# Shaping a minibinder for a HEPN domain

The binder covers a surface of helices and loops, bearing aromatic, aliphatic and acidic side chains, on a HEPN domain-containing protein from a Chthoniobacterales bacterium. All structures and effects on binding here come from computation, with none measured in a laboratory.

Target: MKGNRDAARAWLAKGESDLAAAHLCINADIALDAAWFHCQQAVEKFLKAWLVARETQFPFVHDLGKLVSLCAGSDTHFERLRPEALALTPFAVQVRYSAEFWPTGSDANLALQAAKTIQQVVKERWPVS

Starting 69-residue binder: SEEDEKERQKQIKQLKKDIPKYEKELKKLIKALKKSSSKKDRKKLKKQINATTARIAIRKIVLNNLLNQ

Co-folded model of the target and the binder:
């Protein structure tokens, strides 16, 4: 349906904006904690874009593992993305937005690569027609 | 491309070097936490453990992806 397709493309575009922001921070070697969180936000939006394109309902879900599970319910290929999704969320939920988490440039660049892997799968598995 | 493959191999080599380094650091931090009784020191050590664990996790994932290309 045109409305769902437009909404799905909007989610995808917002995720791509997050990746661009992460890339800029990494290139400038500043705000690397923000770069990491932009990678997390991008992945959340990519997975939501795919779910919207499938007309799959999702509640107020911010847990990347849950979003992967929802996608995998319709396309089992998405189960392969669970490790990337979990690794972008710091170990144990208590460090998710921790003021003490300060990624290096290397950390942030690897987070960006993981987010791009998820983007690639979402685009390759995009529900066409 | 040949340049993409060379960069991939360079990254694989770096990840294989870094993962054991961080795993050794993690073991030291866990050992230090077991010996610590100070509330301030324990809080700092737990934060360092969480960060080091995250560094290991993301590196193992990217390494696995590169090896499976």
């Amino acid at each position: 349906m045109k409305g769902n397709r437009d909404a799905a493309r909007a989610w995808l575009a917002k995720g791509e904006s997050d990746l661009a922001a992460a890339h800029l921070c990494i290139n400038a070697d500043i705000a690397l904690d923000a770069a990491w969180f932009h990678c997390q936000q991008a992945v959340e939006k990519f997975l939501k874009a795919w779910l919207v394109a499938r007309e799959t309902q999702f509640p107020f879900v911010h847990d990347l593992g849950k979003l992967v599970s929802l996608c995998a319910g319709s396309d089992t290929h998405f189960e392969r993305l669970r490790p990337e999704a979990l690794a972008l969320t710091p170990f144990a939920v208590q460090v998710r937005y921790s003021a003490e988490f300060w990624p290096t440039g290397s950390d942030a660049n690897l987070a960006l690569q993981a987010a791009k892997t998820i983007q690639q799968v979402v685009k390759e598995r995009w529900p066409v027609s | 491309s040949e340049e993409d493959e060379k960069e991939r191999q360079k990254q694989i080599k770096q990840l294989k070097k870094d993962i054991p380094k961080y795993e050794k650091e993690l073991k030291k931090l866990i050992k230090a936490l077991k010996k610590s009784s100070s509330k301030k020191d324990r809080k700092k050590l737990k934060k360092q453990i969480n960060a080091t664990t995250a560094r290991i996790a993301i590196r193992k994932i990217v390494l696995n992806n590169l090896l499976n290309q």

The binder meets the target mainly through its second helix, with help from the first. Each mutant carries replacements in the binder and is compared with the parent sequence, the best design up to that point.

## 1. N50F/V62L

Will the target be bound less tightly after N50F/V62L? Yes, much less tightly, by prediction. In the parent sequence, Asn50 only grazes target Gln94, while Val62 rests on target Leu110. The mutant has no reliable binding position, so either larger side chain could be responsible.

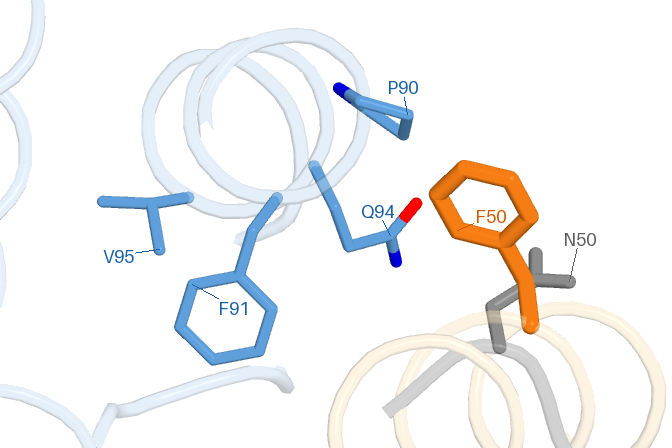
N50F near Pro90, Phe91 and Gln94, with the old side chain gray, the new one orange and target residues blue. Here and below, any dashes link polar atoms that lie close in one sampled model; the description keeps to bonds found in a majority of the models.

## 2. R55S/I61N

Is R55S/I61N worth making? Probably not; binding is predicted to fall sharply. Arg55 forms a salt bridge with target Asp107 and a hydrogen bond to the target's Trp102 backbone, while Ile61 lies against target Pro83 and Glu84. No convincing complex emerges, plausibly because serine lacks the charge and reach, or asparagine the nonpolar surface.

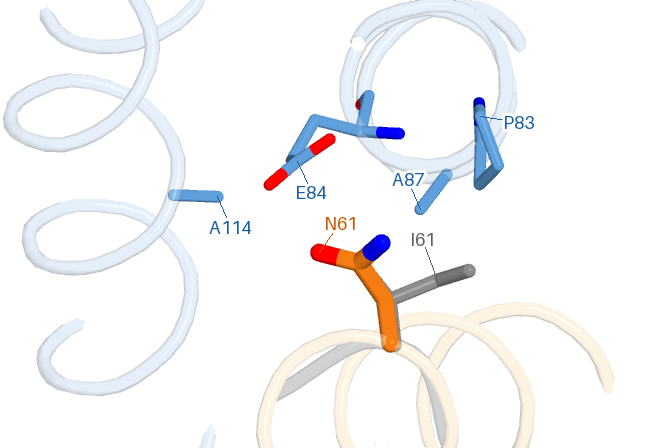
I61N beside target Pro83 and Glu84.

## 3. K47G/R55K

If built, would K47G/R55K beat the parent sequence at binding? Most likely, yes, according to the prediction. Lys55 keeps the salt bridge to target Asp107 but gives up the backbone hydrogen bond. Gly47 loses lysine's salt bridge to target Glu100, and binder Gln48 now leans on that residue. The contacts do not readily explain the gain, but both lost bonds appear dispensable. This mutant becomes the parent sequence.

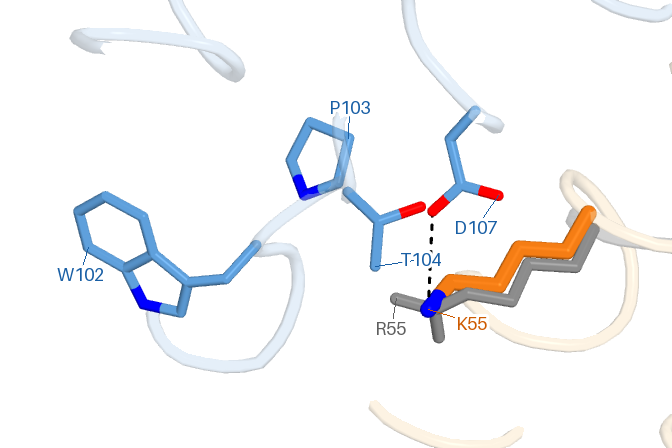
R55K near target Trp102 and Asp107.

## 4. L15Y/N50G

Does L15Y/N50G loosen the hold on the target? Yes, a large loss is predicted. Leu15, on the first helix, covers target Leu110, and Asn50 now just brushes target Pro90. The mutant finds no dependable fit. Tyrosine may crowd the contact, or flexible glycine may weaken the second helix.

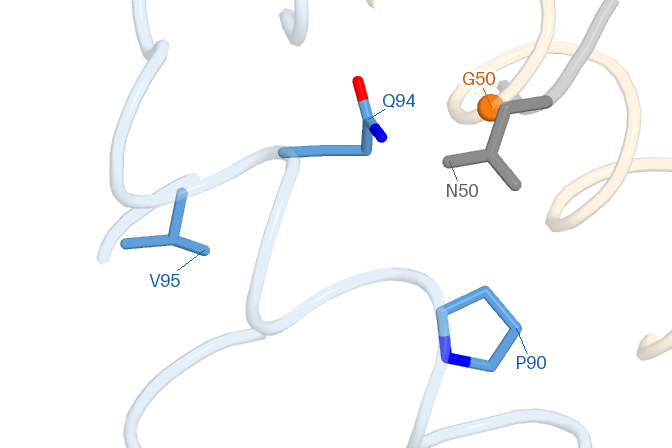
N50G near target Pro90, Gln94 and Val95.

## 5. N50K/R59F

Is there a case for N50K/R59F? Probably not; predicted binding drops steeply. Arg59 hydrogen-bonds to target Ser106, pairs with Asp107 and lies along Leu110. Phenylalanine can make neither polar interaction, which may be why the complex cannot be modelled with confidence. Yet every replacement of Asn50 has accompanied this result, despite its marginal contact.

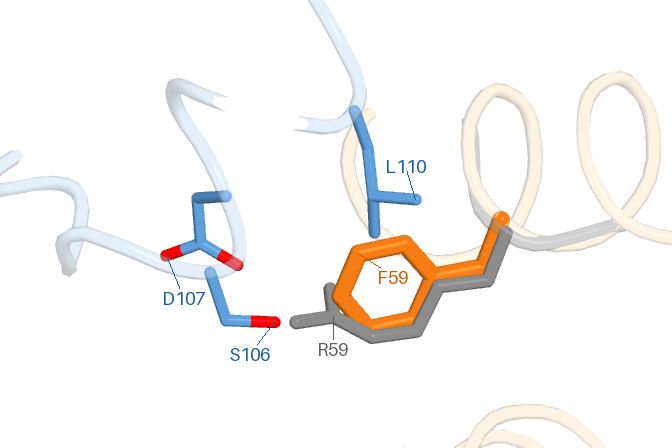
R59F near target Ser106, Asp107 and Leu110, with the mutant overlaid on the parent's pose.

## 6. I61V/N65E

Would I61V/N65E outperform the parent sequence? Most likely, yes; tighter binding is predicted. The smaller Val61 preserves the packing on target Pro83 and Glu84. Asn65 hydrogen-bonds to Glu84, whereas the longer Glu65 reaches target Thr117, packing and hydrogen-bonding there. That contact may outweigh the repulsion from nearby Glu84, though valine could also contribute. Both replacements enter the parent sequence.

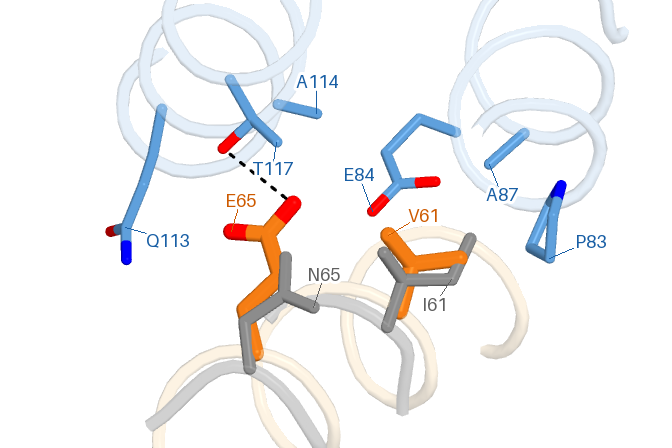
I61V/N65E beside target Pro83, Glu84 and Thr117.

## 7. A51Y/I58L

Will binding be weaker after A51Y/I58L? Yes, far weaker in the prediction. Ala51 touches target Phe101; tyrosine adds Phe91 and Trp102, with hydrogen bonds to the Trp102 backbone and Asp107. Leu58 retains isoleucine's contacts with target Trp36, Leu110 and Ala111 and adds Ala87. The richer contacts leave the loss unexplained.

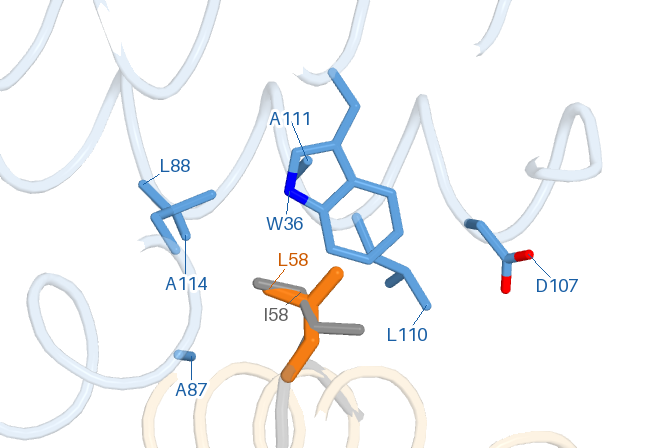
I58L among target Trp36, Ala87, Leu110 and Ala111.

## 8. Q48R/I58Y

Would Q48R/I58Y pay off? Probably not; binding is expected to fall greatly. Gln48 rests against target Glu100, and Ile58 fills a hydrophobic patch. Arginine could in principle pair with the glutamate, but the mutant has no trustworthy placement. Tyrosine may simply be the wrong shape for isoleucine's site.

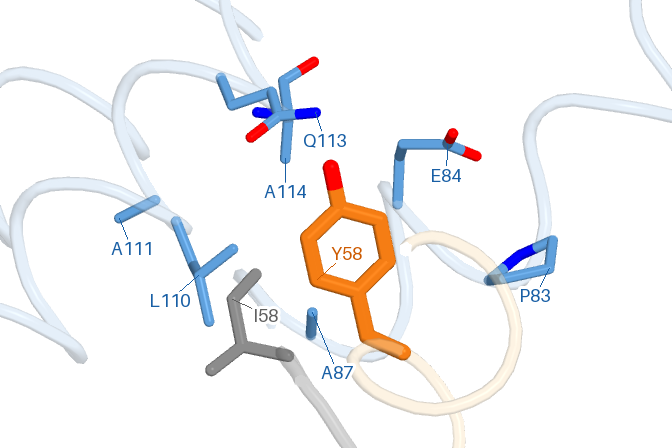
I58Y near target Ala87, Leu110, Ala111 and Ala114.

## 9. A54I/A57K

Would an A54I/A57K mutant bind better than its parent? Probably not; they are predicted to be about even. Ala54 scarcely reaches target Trp36, while isoleucine packs against Trp36, Phe91 and Phe101. Lys57 touches target Ala87, as alanine does. There seems to be room for both, but the parent sequence stays.

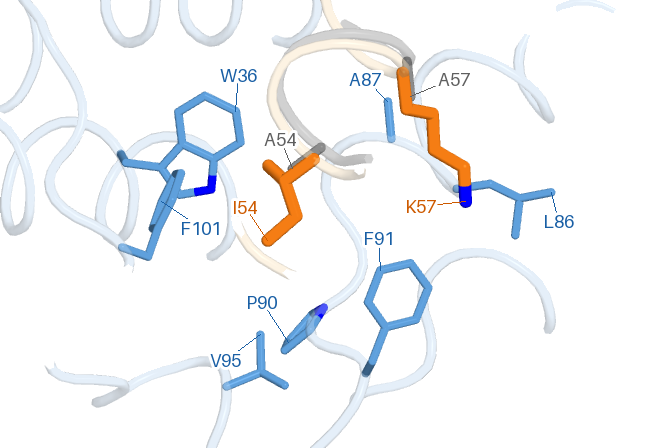
A54I/A57K near target Trp36, Ala87, Phe91 and Phe101.

## 10. A51R/E65K

Will the target be held less firmly after A51R/E65K? Yes, the computed loss is large. Arg51 adds target Phe91 to the Phe101 contact, placing a charge among aromatic rings. Lys65 still touches target Thr117 but loses the hydrogen bond, and binder Lys44 and Gln48 leave target Glu100. Removing the repulsion with target Glu84 apparently cannot compensate.

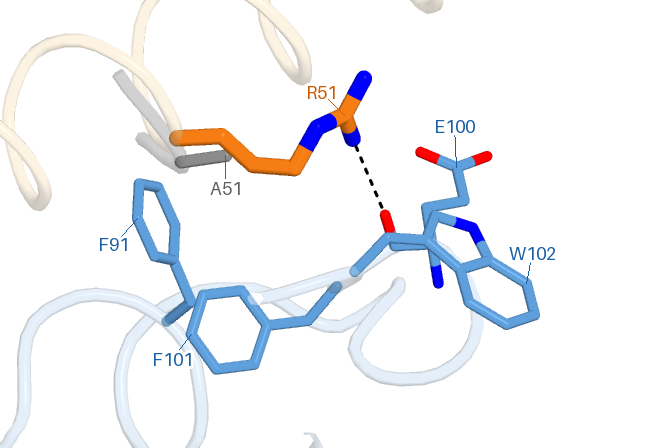
A51R beside target Phe91, Glu100 and Phe101.

## 11. I58L/L66E

Is I58L/L66E worthwhile? Probably not; binding is predicted to fall. Leu58 again adds target Ala87. Glu66 hydrogen-bonds to target Gln113, which Leu66 hardly touches, but binder Val62 loses its packing there. Both I58L mutants fall behind, hinting that isoleucine's branching fits better, although I58L is never tested alone.

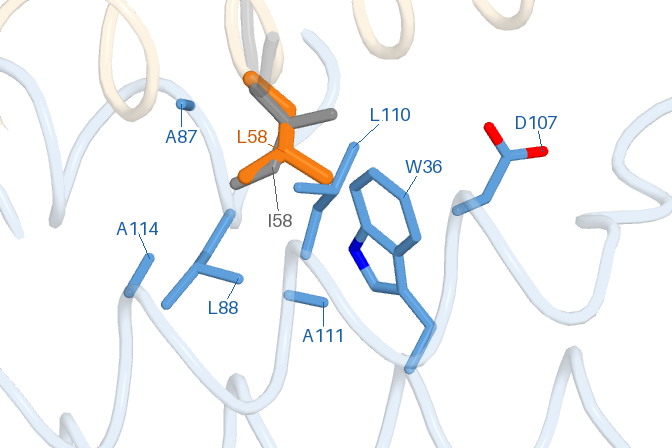
I58L against target Trp36, Ala87, Leu110 and Ala111.

## 12. A51T/V62A

Could A51T/V62A overtake the parent sequence? Probably not; it is predicted to fall short. Thr51 keeps target Phe101 and hydrogen-bonds to the Glu100 backbone, and binder Ala54 gains packing on target Trp36. However, Ala62 barely reaches target Leu110, where valine covers both Leu110 and Gln113. Binder Gln11 and Leu15 also lose their respective contacts with target Gln113 and Leu110, suggesting that this end of the interface loosens.

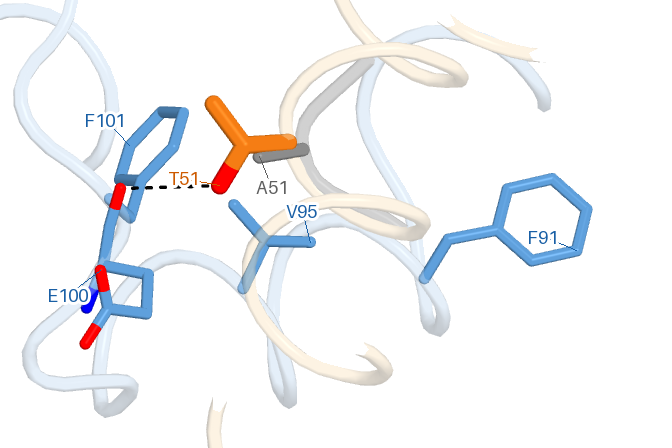
A51T beside target Glu100 and Phe101.

## 13. I58A/V62M

Will I58A/V62M weaken binding? Yes, severely, by prediction. Ile58 and Val62 lie one helical turn apart and share target Leu110. Shrinking one and lengthening the other yields no credible complex, perhaps because their joint surface no longer matches the target.

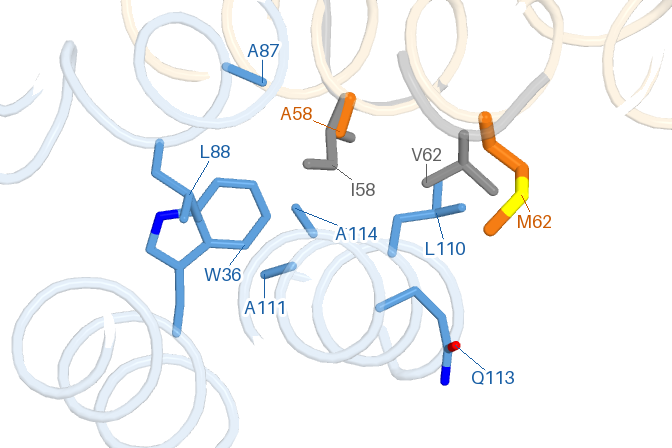
I58A/V62M near target Trp36, Leu110, Ala111 and Gln113.

## 14. L15A/A57V

Is L15A/A57V worth a try? Probably not; weaker binding is expected. Val57 keeps alanine's contact with target Ala87, but Ala15 has no consistent contact, whereas leucine packs on target Leu110. That lost hydrophobic cover is the likelier cause.

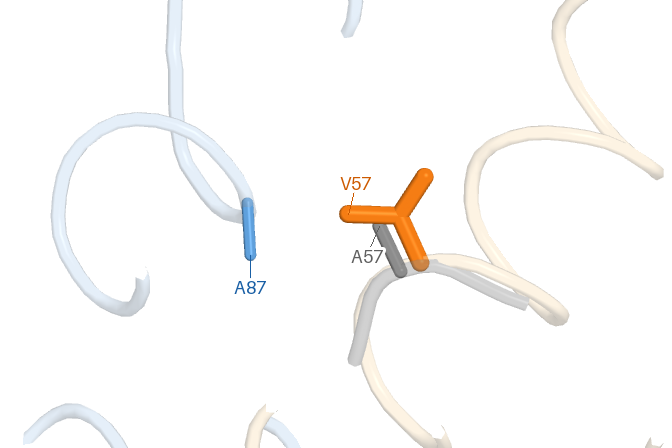
A57V beside target Ala87.

## 15. Q48Y/A51W

If made, would Q48Y/A51W bind more tightly than its parent? Probably not; the prediction has them roughly level. Tyr48 rests on target Glu100 as glutamine does. Trp51 extends from target Phe101 to Trp36, Pro103 and Asp107, and binder Ile58 gains target Leu88. Bulk alone therefore seems an unlikely reason for the earlier losses involving position 51. The parent sequence stays.

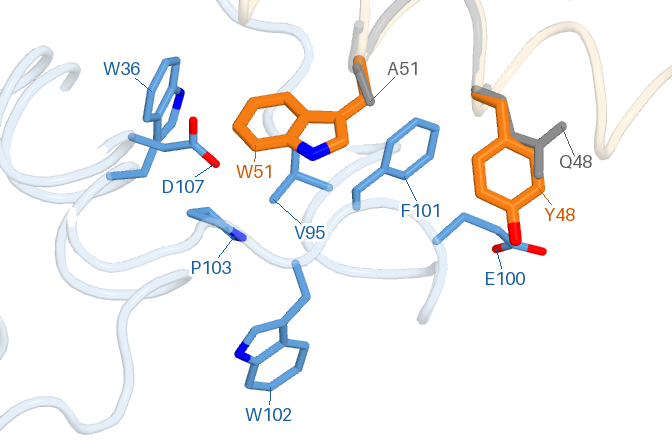
Q48Y/A51W near target Trp36, Glu100, Phe101, Pro103 and Asp107.

## 16. Q11M/E65Q

Will the target be bound less tightly after Q11M/E65Q? Yes, less tightly, in the prediction. Gln65 keeps the packing and hydrogen bond at target Thr117 without repelling Glu84. Met11, however, cannot reproduce glutamine's hydrogen bond to target Gln113 and only skims it and Leu110. Binder Val62 also loses Gln113, so the cost may lie around that residue.

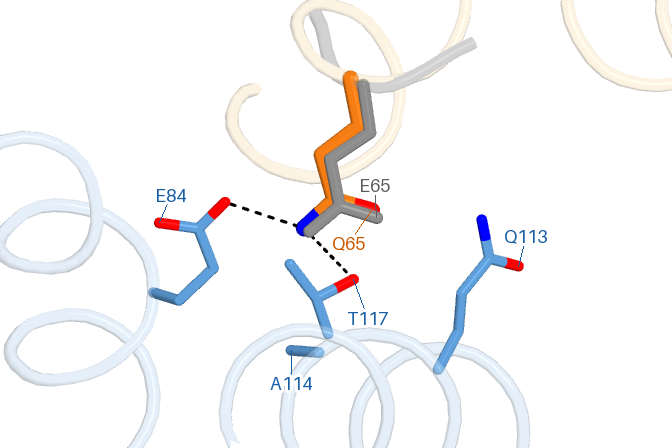
E65Q between target Glu84 and Thr117.

## 17. I58M/R59K

Does I58M/R59K merit making? Probably not; a large fall in binding is predicted. Met58 keeps isoleucine's partners and adds target Ala87, Leu88 and Ala114, while binder Lys55 gains a hydrogen bond to the target's Trp102 backbone. Lys59 preserves the salt bridge to target Asp107 but loses Ser106 and Leu110. Charge alone may be insufficient at position 59, or methionine may fit poorly despite its reach.

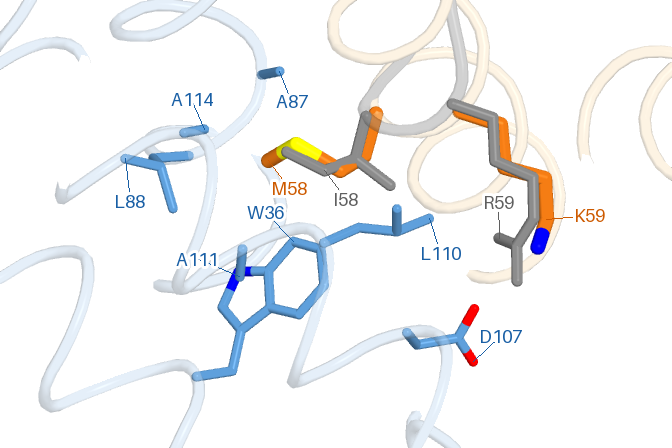
I58M among target Trp36, Ala87, Leu88, Leu110, Ala111 and Ala114.

## What this target wants

The best design is K47G/R55K/I61V/N65E, from mutants 3 and 6. It has a confidently modelled interface and is predicted to bind far better than the starting design.

Final binder: SEEDEKERQKQIKQLKKDIPKYEKELKKLIKALKKSSSKKDRKKLKGQINATTAKIAIRKVVLNELLNQ

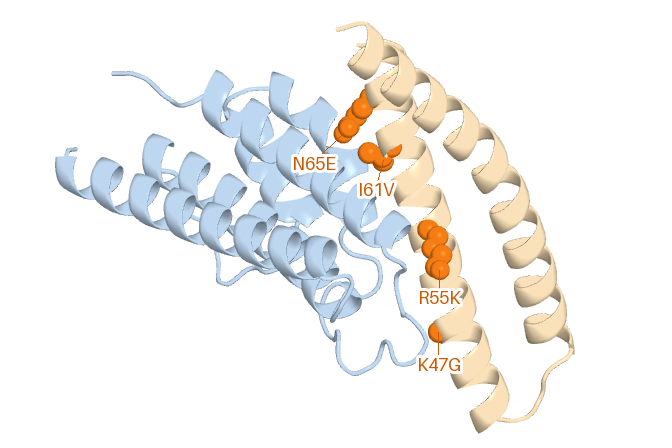
The final complex, with the target pale blue, the binder pale orange and side chains that differ from the start as orange spheres.

Because replacements come in pairs, each position's preference is an inference. The predictions favor a hydrophobic center, with binder Ile58 on target Trp36, Leu110 and Ala111, Val62 and Leu15 also covering Leu110, and Val61 on Pro83 and Glu84. Beside it, they favor two positive side chains at target Asp107: lysine at binder position 55 and arginine at 59, where it also reaches Ser106 and Leu110. At the rim, they favor hydrogen bonds from binder Gln11 to target Gln113 and from binder Glu65 to target Thr117.

Alanine suffices at binder positions 51, 54 and 57, where larger side chains bring no predicted gain. The predictions argue against reshaping the binder's Ile58, Val62 or Leu15, stripping the charge from 55 or 59, or replacing Asn50, whose role the contacts do not explain. Extra contacts alone are no sign of better predicted binding.